Design review of a minibinder against a type III secretion chaperone

The target was a bacterial type III secretion system chaperone, possibly a single domain of the full protein. Its binding site ran along a β-strand, with hydrophobic side chains on both sides and acidic loops nearby.

Target sequence: MTLKETLCQALDQLGADSGDYQFDDHSTIVMSFDDVGDIYLDPRDGEQVWLWGMIEEVSEQARSVLAEPLLAEVIRPVGHWDAGAMVLRADGRVGGMLHPEYVIEPSRLAEALQDFHECLARMQAIR

Starting minibinder, 72 residues: MPDARFEELRRINRLLVRAFRRRFGSPPRPFIIAEPDSDDPSDPEYHVYVRVGGERLSERFRRSEIEALARR

Backbone model:
């Protein structure tokens, strides 16, 4: 099963109707949501899949109050990340490379996408 | 993903949100942007997938077309 087929089936399990999607295994996909903002899916050469979301910039006053709960979310062990946990970048991106076993099956990919969406929702609620 | 490409996709997304707001009053969400292979790297083409009123819509837009749709 190609990455495109796996992704389309995963999105269908999450409620999308992917029948007319015309992208290939190398297309970057941006999914724009009301509650968590944008989730970026970057299929590098069809072998590695990276997920990124954004944590909006916080005010200086809020930064020290929110640092501990945000760090707790970021360091929490999560099996669908290849590194065992997600990465937070200085520009506010959070995410990383998916563990390969979560990329080869639609139900596993759907699980990873849903878990990441929920994670972003929790992080947005902390802010 | 290279930082410049990531920032381009963020910009395209924001332009699309503005265009959707002008046309529909509020952005229809969730919506999906896919970056297919393009025959013109200086003005790349994007596939946009969205559901409006239960109807699924899809359309291809070049960057320049998205910019025009979002222009005030």
């Amino acid at each position: 099963m190609t990455l495109k087929e796996t992704l389309c089936q995963a999105l269908d399990q999450l409620g999308a109707d992917s029948g007319d999607y015309q992208f290939d295994d190398h297309s970057t996909i941006v999914m724009s949501f009301d509650d968590v903002g944008d989730i970026y899916l970057d299929p590098r050469d069809g072998e590695q899949v990276w997920l990124w979301g954004m944590i909006e910039e916080v005010s200086e006053q809020a930064r020290s109050v929110l640092a501990e709960p945000l760090l707790a979310e970021v360091i929490r062990p999560v099996g669908h990340w290849d590194a065992g946990a997600m990465v937070l970048r200085a520009d506010g991106r959070v995410g990383g490379m998916l563990h390969p076993e979560y990329v080869i099956e639609p139900s596993r990919l759907a699980e990873a996408l849903q878990d990441f969406h929920e994670c972003l929702a929790r992080m947005q609620a902390i802010r | 993903m290279p930082d410049a490409r990531f920032e381009e996709l963020r910009r395209i997304n924001r332009l699309l949100v503005r265009a959707f707001r002008r046309r529909f009053g509020s952005p229809p969400r969730p919506f999906i942007i896919a970056e297919p292979d393009s025959d013109d790297p200086s003005d790349p083409e994007y596939h946009v997938y969205v559901r409006v009123g239960g109807e699924r819509l899809s359309e291809r837009f070049r960057r320049s077309e998205i910019e025009a749709l979002a222009r005030r």

In the starting design, the binder's first strand paired with target Thr28, Val30 and Ser32. Its first helix lay across target Tyr40 and Met54, while its second and third strands met the target loop from Asp17 to Gln22. All structures and binding outcomes here were computed, and none was measured. Mutations always refer to the binder, and each trial was built on and compared with the best design so far.

Trial 1, P30Q+R51K, left predicted binding about the same. In the binder's first strand, Gln30 rested against target Phe33 as proline had. In the second strand, Lys51 did not keep the arginine's salt bridge to target Asp17. Binder Arg29 also exchanged its salt bridge with target Asp34 for a backbone hydrogen bond and lost contact with target Phe33. Neither mutation was kept.

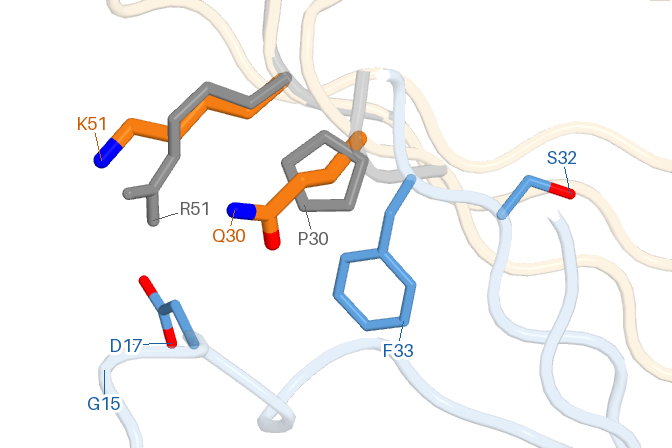
P30Q+R51K near target Asp17 and Phe33, with old side chains in gray, new ones in orange and target residues in blue. These views use one predicted model apiece and draw its polar contacts as dashes; the text goes by what most predictions agree on, which may be fewer bonds.

Trial 2, D37R, was computed to be neutral and was set aside. Asp37, in a binder loop, had sat close to the like charge of target Asp24. Arginine removed that pairing but found no lasting partner, which suggested that the repulsion had cost little.

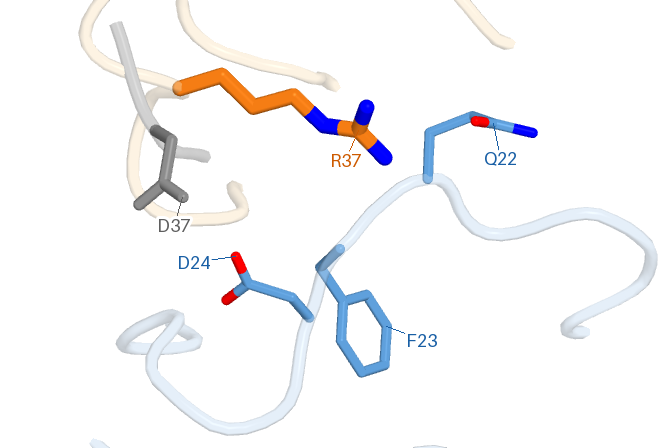
D37R beside target Gln22, Phe23 and Asp24.

Trial 3, I33M+E35P, made no clear difference to predicted binding and was not retained. Both positions lost their first-strand backbone hydrogen bonds to the target. Met33 lay against target Gln22, Phe23, Asp24 and Ser27 instead of Val30, and Pro35 only grazed target Ser27. Binder Pro30 now paired with target Ser32, so the strand appeared to have slipped into another register that compensated for the losses.

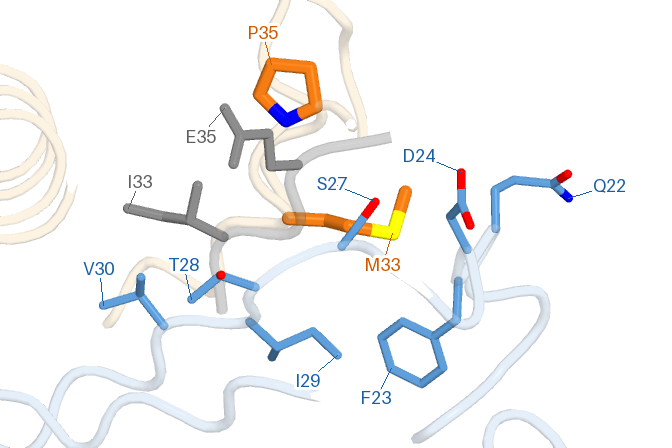
I33M+E35P with target Gln22 to Asp24 and Ser27 to Val30.

In trial 4, A34Q+E35D, the modelled interface neither improved nor deteriorated. Binder Ala34 had touched only target Phe23. Glutamine also reached target Ser27 and Ile29 and hydrogen-bonded to the backbone of Gln22 and Asp24, while binder Asp35 preserved the strand pairing. The new bonds may only have repaid the cost of taking polar groups out of water. The pair was dropped.

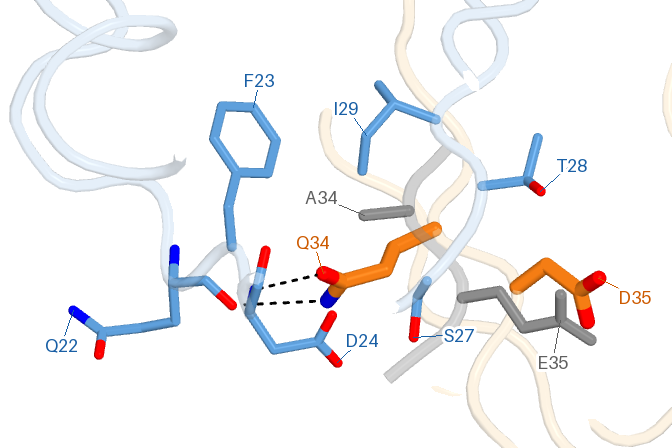
A34Q+E35D among target Gln22, Phe23, Asp24, Ser27, Thr28 and Ile29.

Trial 5, R29H+I32W, was predicted to bind about as tightly as the starting design, which stayed in place. Trp32 added target Leu11 and Ala16 to the isoleucine's contacts with Tyr21 and Met31. In the preceding binder loop, however, His29 gave up the salt bridge to target Asp34, and binder Ala34 lost touch with target Phe23. Gains and losses may have cancelled.

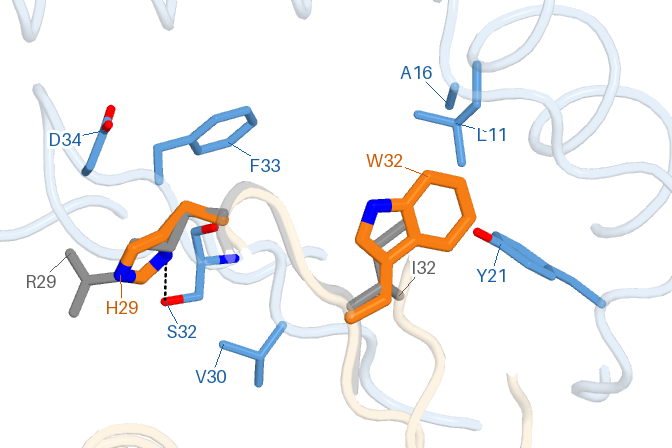
R29H+I32W with target Leu11, Ala16, Tyr21, Phe33 and Asp34.

Trial 6, P30W, left computed binding essentially unchanged and was not adopted. The indole kept the proline's contact with target Phe33 and extended to Ala16, while neighboring binder Arg29 lost its hold on target Phe33. A much larger hydrophobic side chain was apparently not sufficient for a gain.

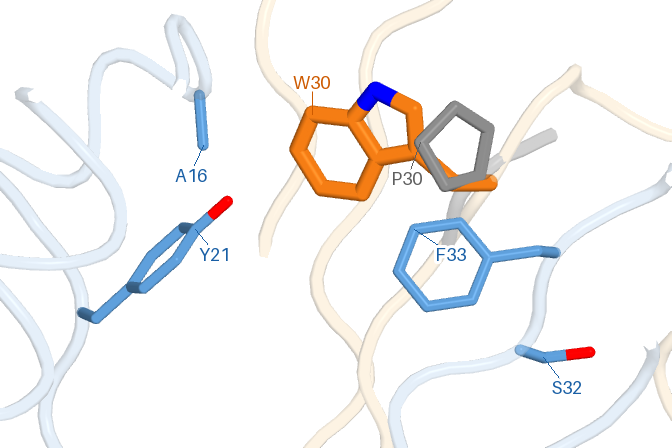
P30W near target Ala16, Tyr21, Ser32 and Phe33.

Trial 7, V17K+R29S, was predicted to bind more tightly. Val17, on the binder's first helix, had made no persistent contact, whereas lysine formed a salt bridge with target Asp38. Ser29 replaced the arginine's salt bridge to target Asp34 with hydrogen bonds to that residue's side chain and backbone. A positive charge and a small hydrogen-bond donor both plausibly suited this acidic edge, but neither was tested alone. Both were carried forward.

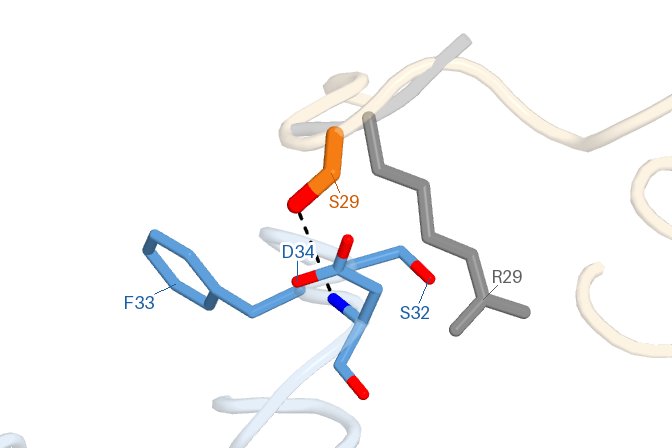
The R29S mutation beside target Ser32, Phe33 and Asp34.

Trial 8, F6E, was computed to be unfavorable and was rejected. From the binder's first helix, Phe6 had nestled against target Tyr40, Met54 and Arg93. Glutamate retained only Arg93, through a salt bridge. The links from binder Asp3 to target Arg89 and from binder Arg5 to target Thr28 also disappeared. An ion pair seemed a poor substitute for an aromatic ring covering this largely nonpolar patch.

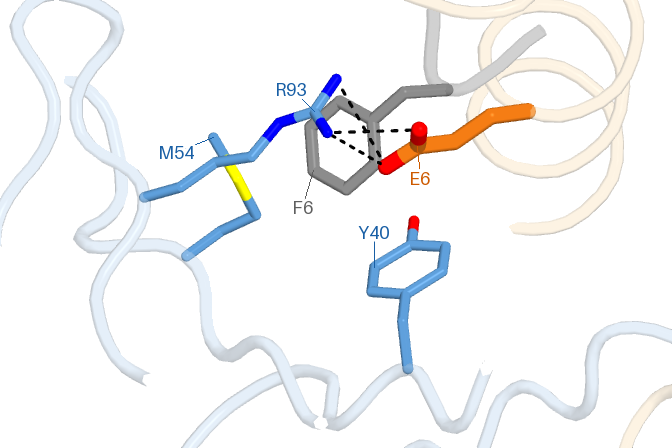
F6E facing target Tyr40, Met54 and Arg93.

With A34L+Y49S in trial 9, the modelled interface deteriorated sharply. Leu34 kept target Phe23 and added Ile29. On the binder's second strand, Ser49 still touched target Tyr21 but lacked the tyrosine's hydrogen bond to the backbone of target Gln22, and binder Arg56 lost its salt bridge to target Asp20. Removing the tyrosine was a likely cause, although crowding by leucine could not be excluded. Both were discarded.

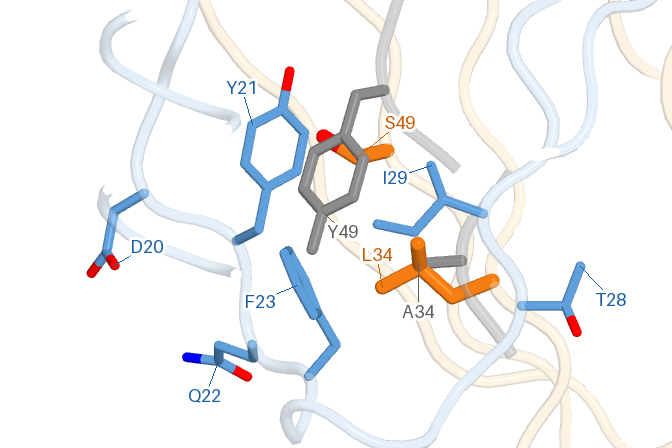
A34L+Y49S with target Asp20 to Phe23, Thr28 and Ile29.

Trial 10, E35P, was predicted to bind more weakly and was not kept. Binder Glu35 had made backbone hydrogen bonds with target Ser27 and Thr28, whereas proline, which has no amide hydrogen, merely leaned on Ser27. The target contacts of binder Asp3 and Arg5 suffered as in trial 8. Broken strand pairing probably explained the result. The same proline had been tolerated alongside I33M, perhaps because the strand had shifted there.

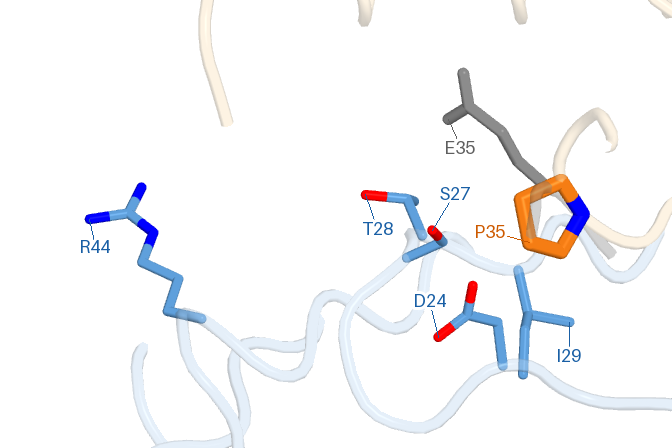
E35P near target Asp24, Ser27, Thr28 and Arg44.

Trial 11, P36A, was computed to be favorable and joined V17K+R29S in the best design so far. Pro36, in the loop just beyond the binder's first strand, had only brushed target Ser27, and alanine had no stable contact at all. The benefit therefore seemed indirect. Binder Glu35 gained packing and a further hydrogen bond with target Thr28, and binder Met1 regained target Tyr40. Removing the rigid ring may have let the strand end settle.

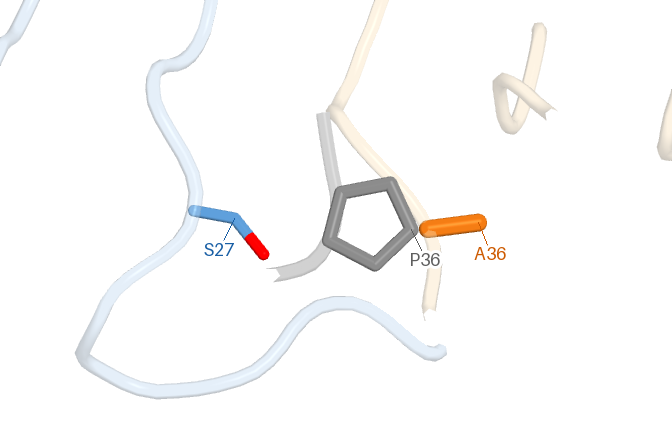
P36A next to target Ser27.

In trial 12, Y49L, the modelled interface deteriorated, so tyrosine stayed. Leucine maintained contact with target Tyr21 but could not hydrogen-bond to the backbone of Gln22. Binder His47 picked up such a bond, while binder Arg56 lost its own to target Asp17 and binder Ile33 lost its packing against target Val30. Together with trial 9, this suggested that the target loop favored tyrosine's reach and hydroxyl over hydrophobic contact alone.

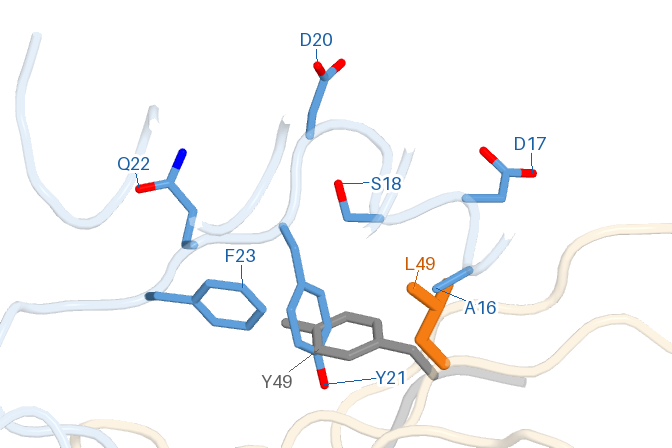
Y49L against the target loop that includes Asp17, Tyr21 and Gln22.

Trial 13, P30L, was predicted to bind much more tightly and was carried forward. Where proline had touched only target Phe33, leucine fitted among Ala16, Met31 and Phe33. Farther away, binder Met1 and Phe6 gained contact with target Trp52 as Met1 left target Tyr40 and Asp42. Neither glutamine nor tryptophan at position 30 had reached target Met31, so a branched aliphatic side chain seemed the better match, although those two had been tried before the other mutations were adopted.

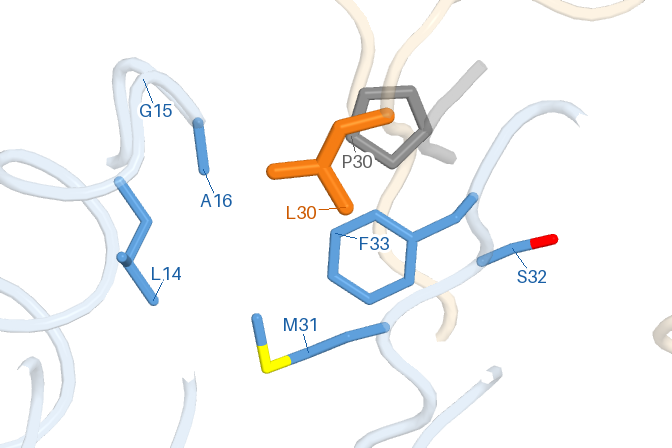
P30L with target Leu14, Ala16, Met31 and Phe33.

Trial 14, I33V, weakened predicted binding and was dropped. Valine preserved the backbone pairing with target Val30 but, being one carbon smaller, lost the side-chain contact with it. Binder Met1 and Phe6 also came away from target Trp52. The middle of the binder's strand appeared to benefit from nonpolar packing as well as hydrogen bonds.

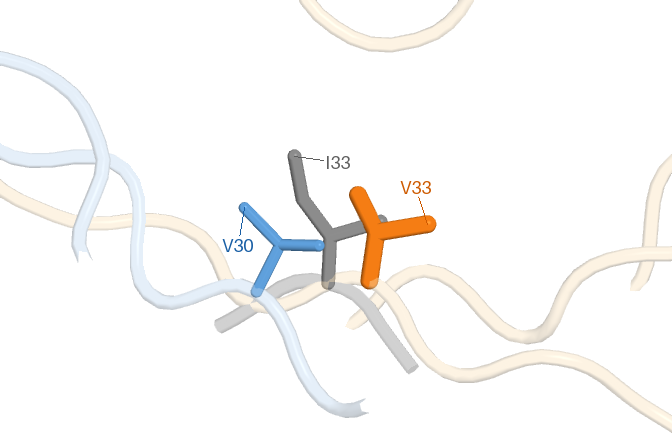
I33V opposite target Val30.

Trial 15, N13H, was computed to be unfavorable, and asparagine remained. From the binder's first helix, Asn13 had touched target Val30 and hydrogen-bonded to Ser32, Asp38 and Tyr40. Of those bonds, histidine kept only the one to Ser32, and the binder's contacts with target Trp52 were lost too. New salt bridges from binder Lys17 and Arg21 to target Asp35 did not compensate. The compact amide probably fitted this polar network better than a ring.

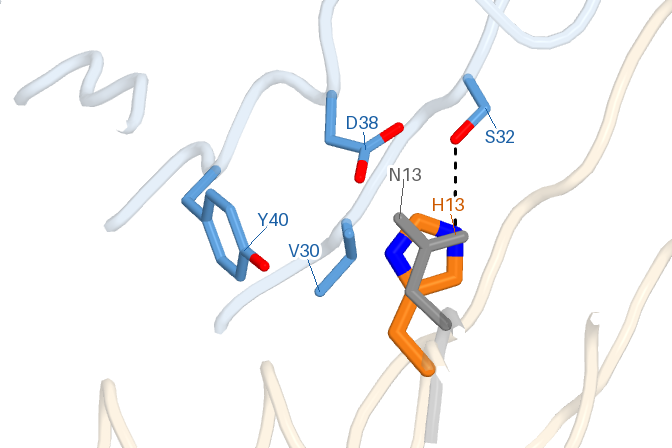
N13H among target Val30, Ser32, Asp38 and Tyr40.

Trial 16, I32L, had no appreciable effect on predicted binding and was not taken up. Leucine retained the isoleucine's contacts with target Leu11, Ala16 and Met31 and lost only Tyr21. As with tryptophan earlier, this strand position seemed to accept different hydrophobic shapes.

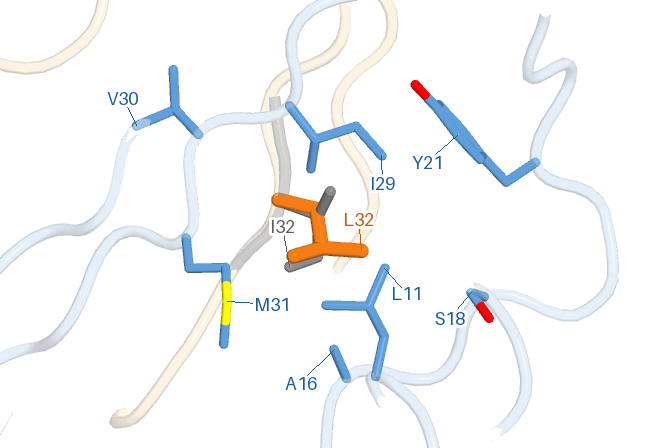
I32L near target Leu11, Ala16, Tyr21 and Met31.

Trial 17, M1I, was neutral in the model, so methionine stayed. At the binder's amino terminus, both residues lay against target Thr28 and Trp52 and made a backbone hydrogen bond to Arg93. Either nonpolar side chain apparently served.

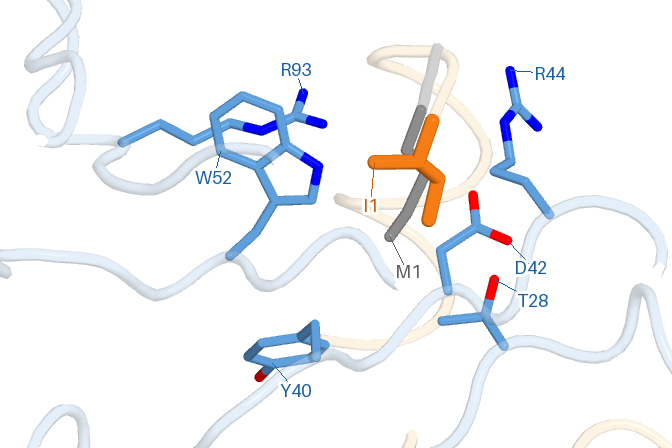
M1I with target Thr28, Tyr40, Trp52 and Arg93.

Trial 18, I32L+I33Q, was predicted to bind more weakly and was rejected. Gln33 kept both pairing and side-chain contact with target Val30, but Leu32 traded target Leu11 and Ala16 for Phe23. Binder Met1 lost target Trp52 and Arg93, and binder Arg5 lost target Thr28. Because I32L alone had been neutral, glutamine or its combination with leucine was the likely cause, perhaps through placing a polar amide against nonpolar Val30.

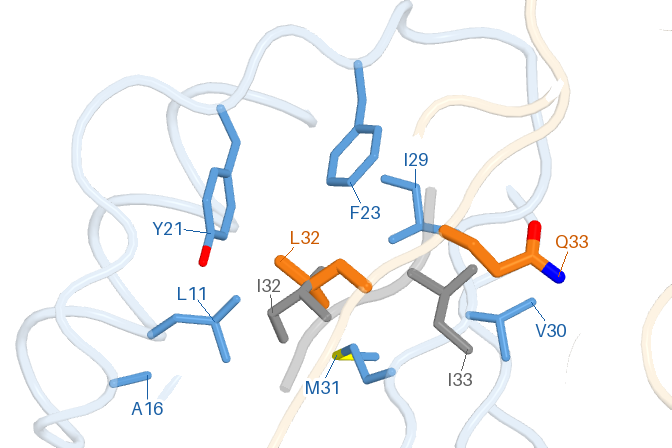
I32L+I33Q with target Leu11, Ala16, Tyr21, Phe23, Val30 and Met31.

The best design overall came from trial 13 and carried V17K+R29S+P30L+P36A. It was predicted to bind far more tightly than the starting design, and its interface was modelled with confidence.

Final sequence: MPDARFEELRRINRLLKRAFRRRFGSPPSLFIIAEADSDDPSDPEYHVYVRVGGERLSERFRRSEIEALARR

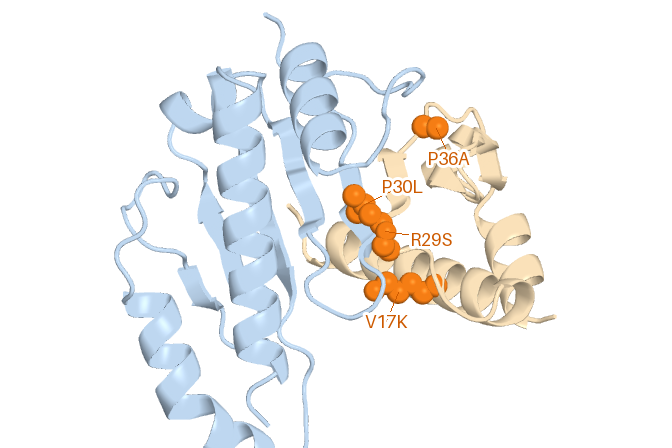
The whole final complex, with the target in pale blue, the binder in pale orange and side chains that differ from the start as orange spheres.

The predictions favored a binder whose positions 31, 33 and 35 paired through the backbone with target Ser32, Val30 and Thr28, supported by well-fitted hydrophobic side chains. Leucine at 30, against target Ala16, Met31 and Phe33, gave the largest predicted gain. Position 32 accepted several nonpolar residues, while isoleucine suited position 33 over target Val30. Just beyond the strand, alanine was preferred to proline at 36.

On the binder's helix, the models favored an aromatic residue at 6 against target Tyr40, Trp52 and Met54, and asparagine at 13 to bond with target Ser32, Asp38 and Tyr40. Lysine at 17 and serine at loop position 29 were favored as a pair near target Asp38 and Asp34, and tyrosine at 49 held the target loop at Tyr21 and Gln22. The predictions argued against glutamate at 6, histidine at 13, valine or probably glutamine at 33, proline alone at 35, and smaller replacements for the tyrosine at 49. Extra contacts or the removal of a like-charge pairing did not by themselves ensure tighter predicted binding.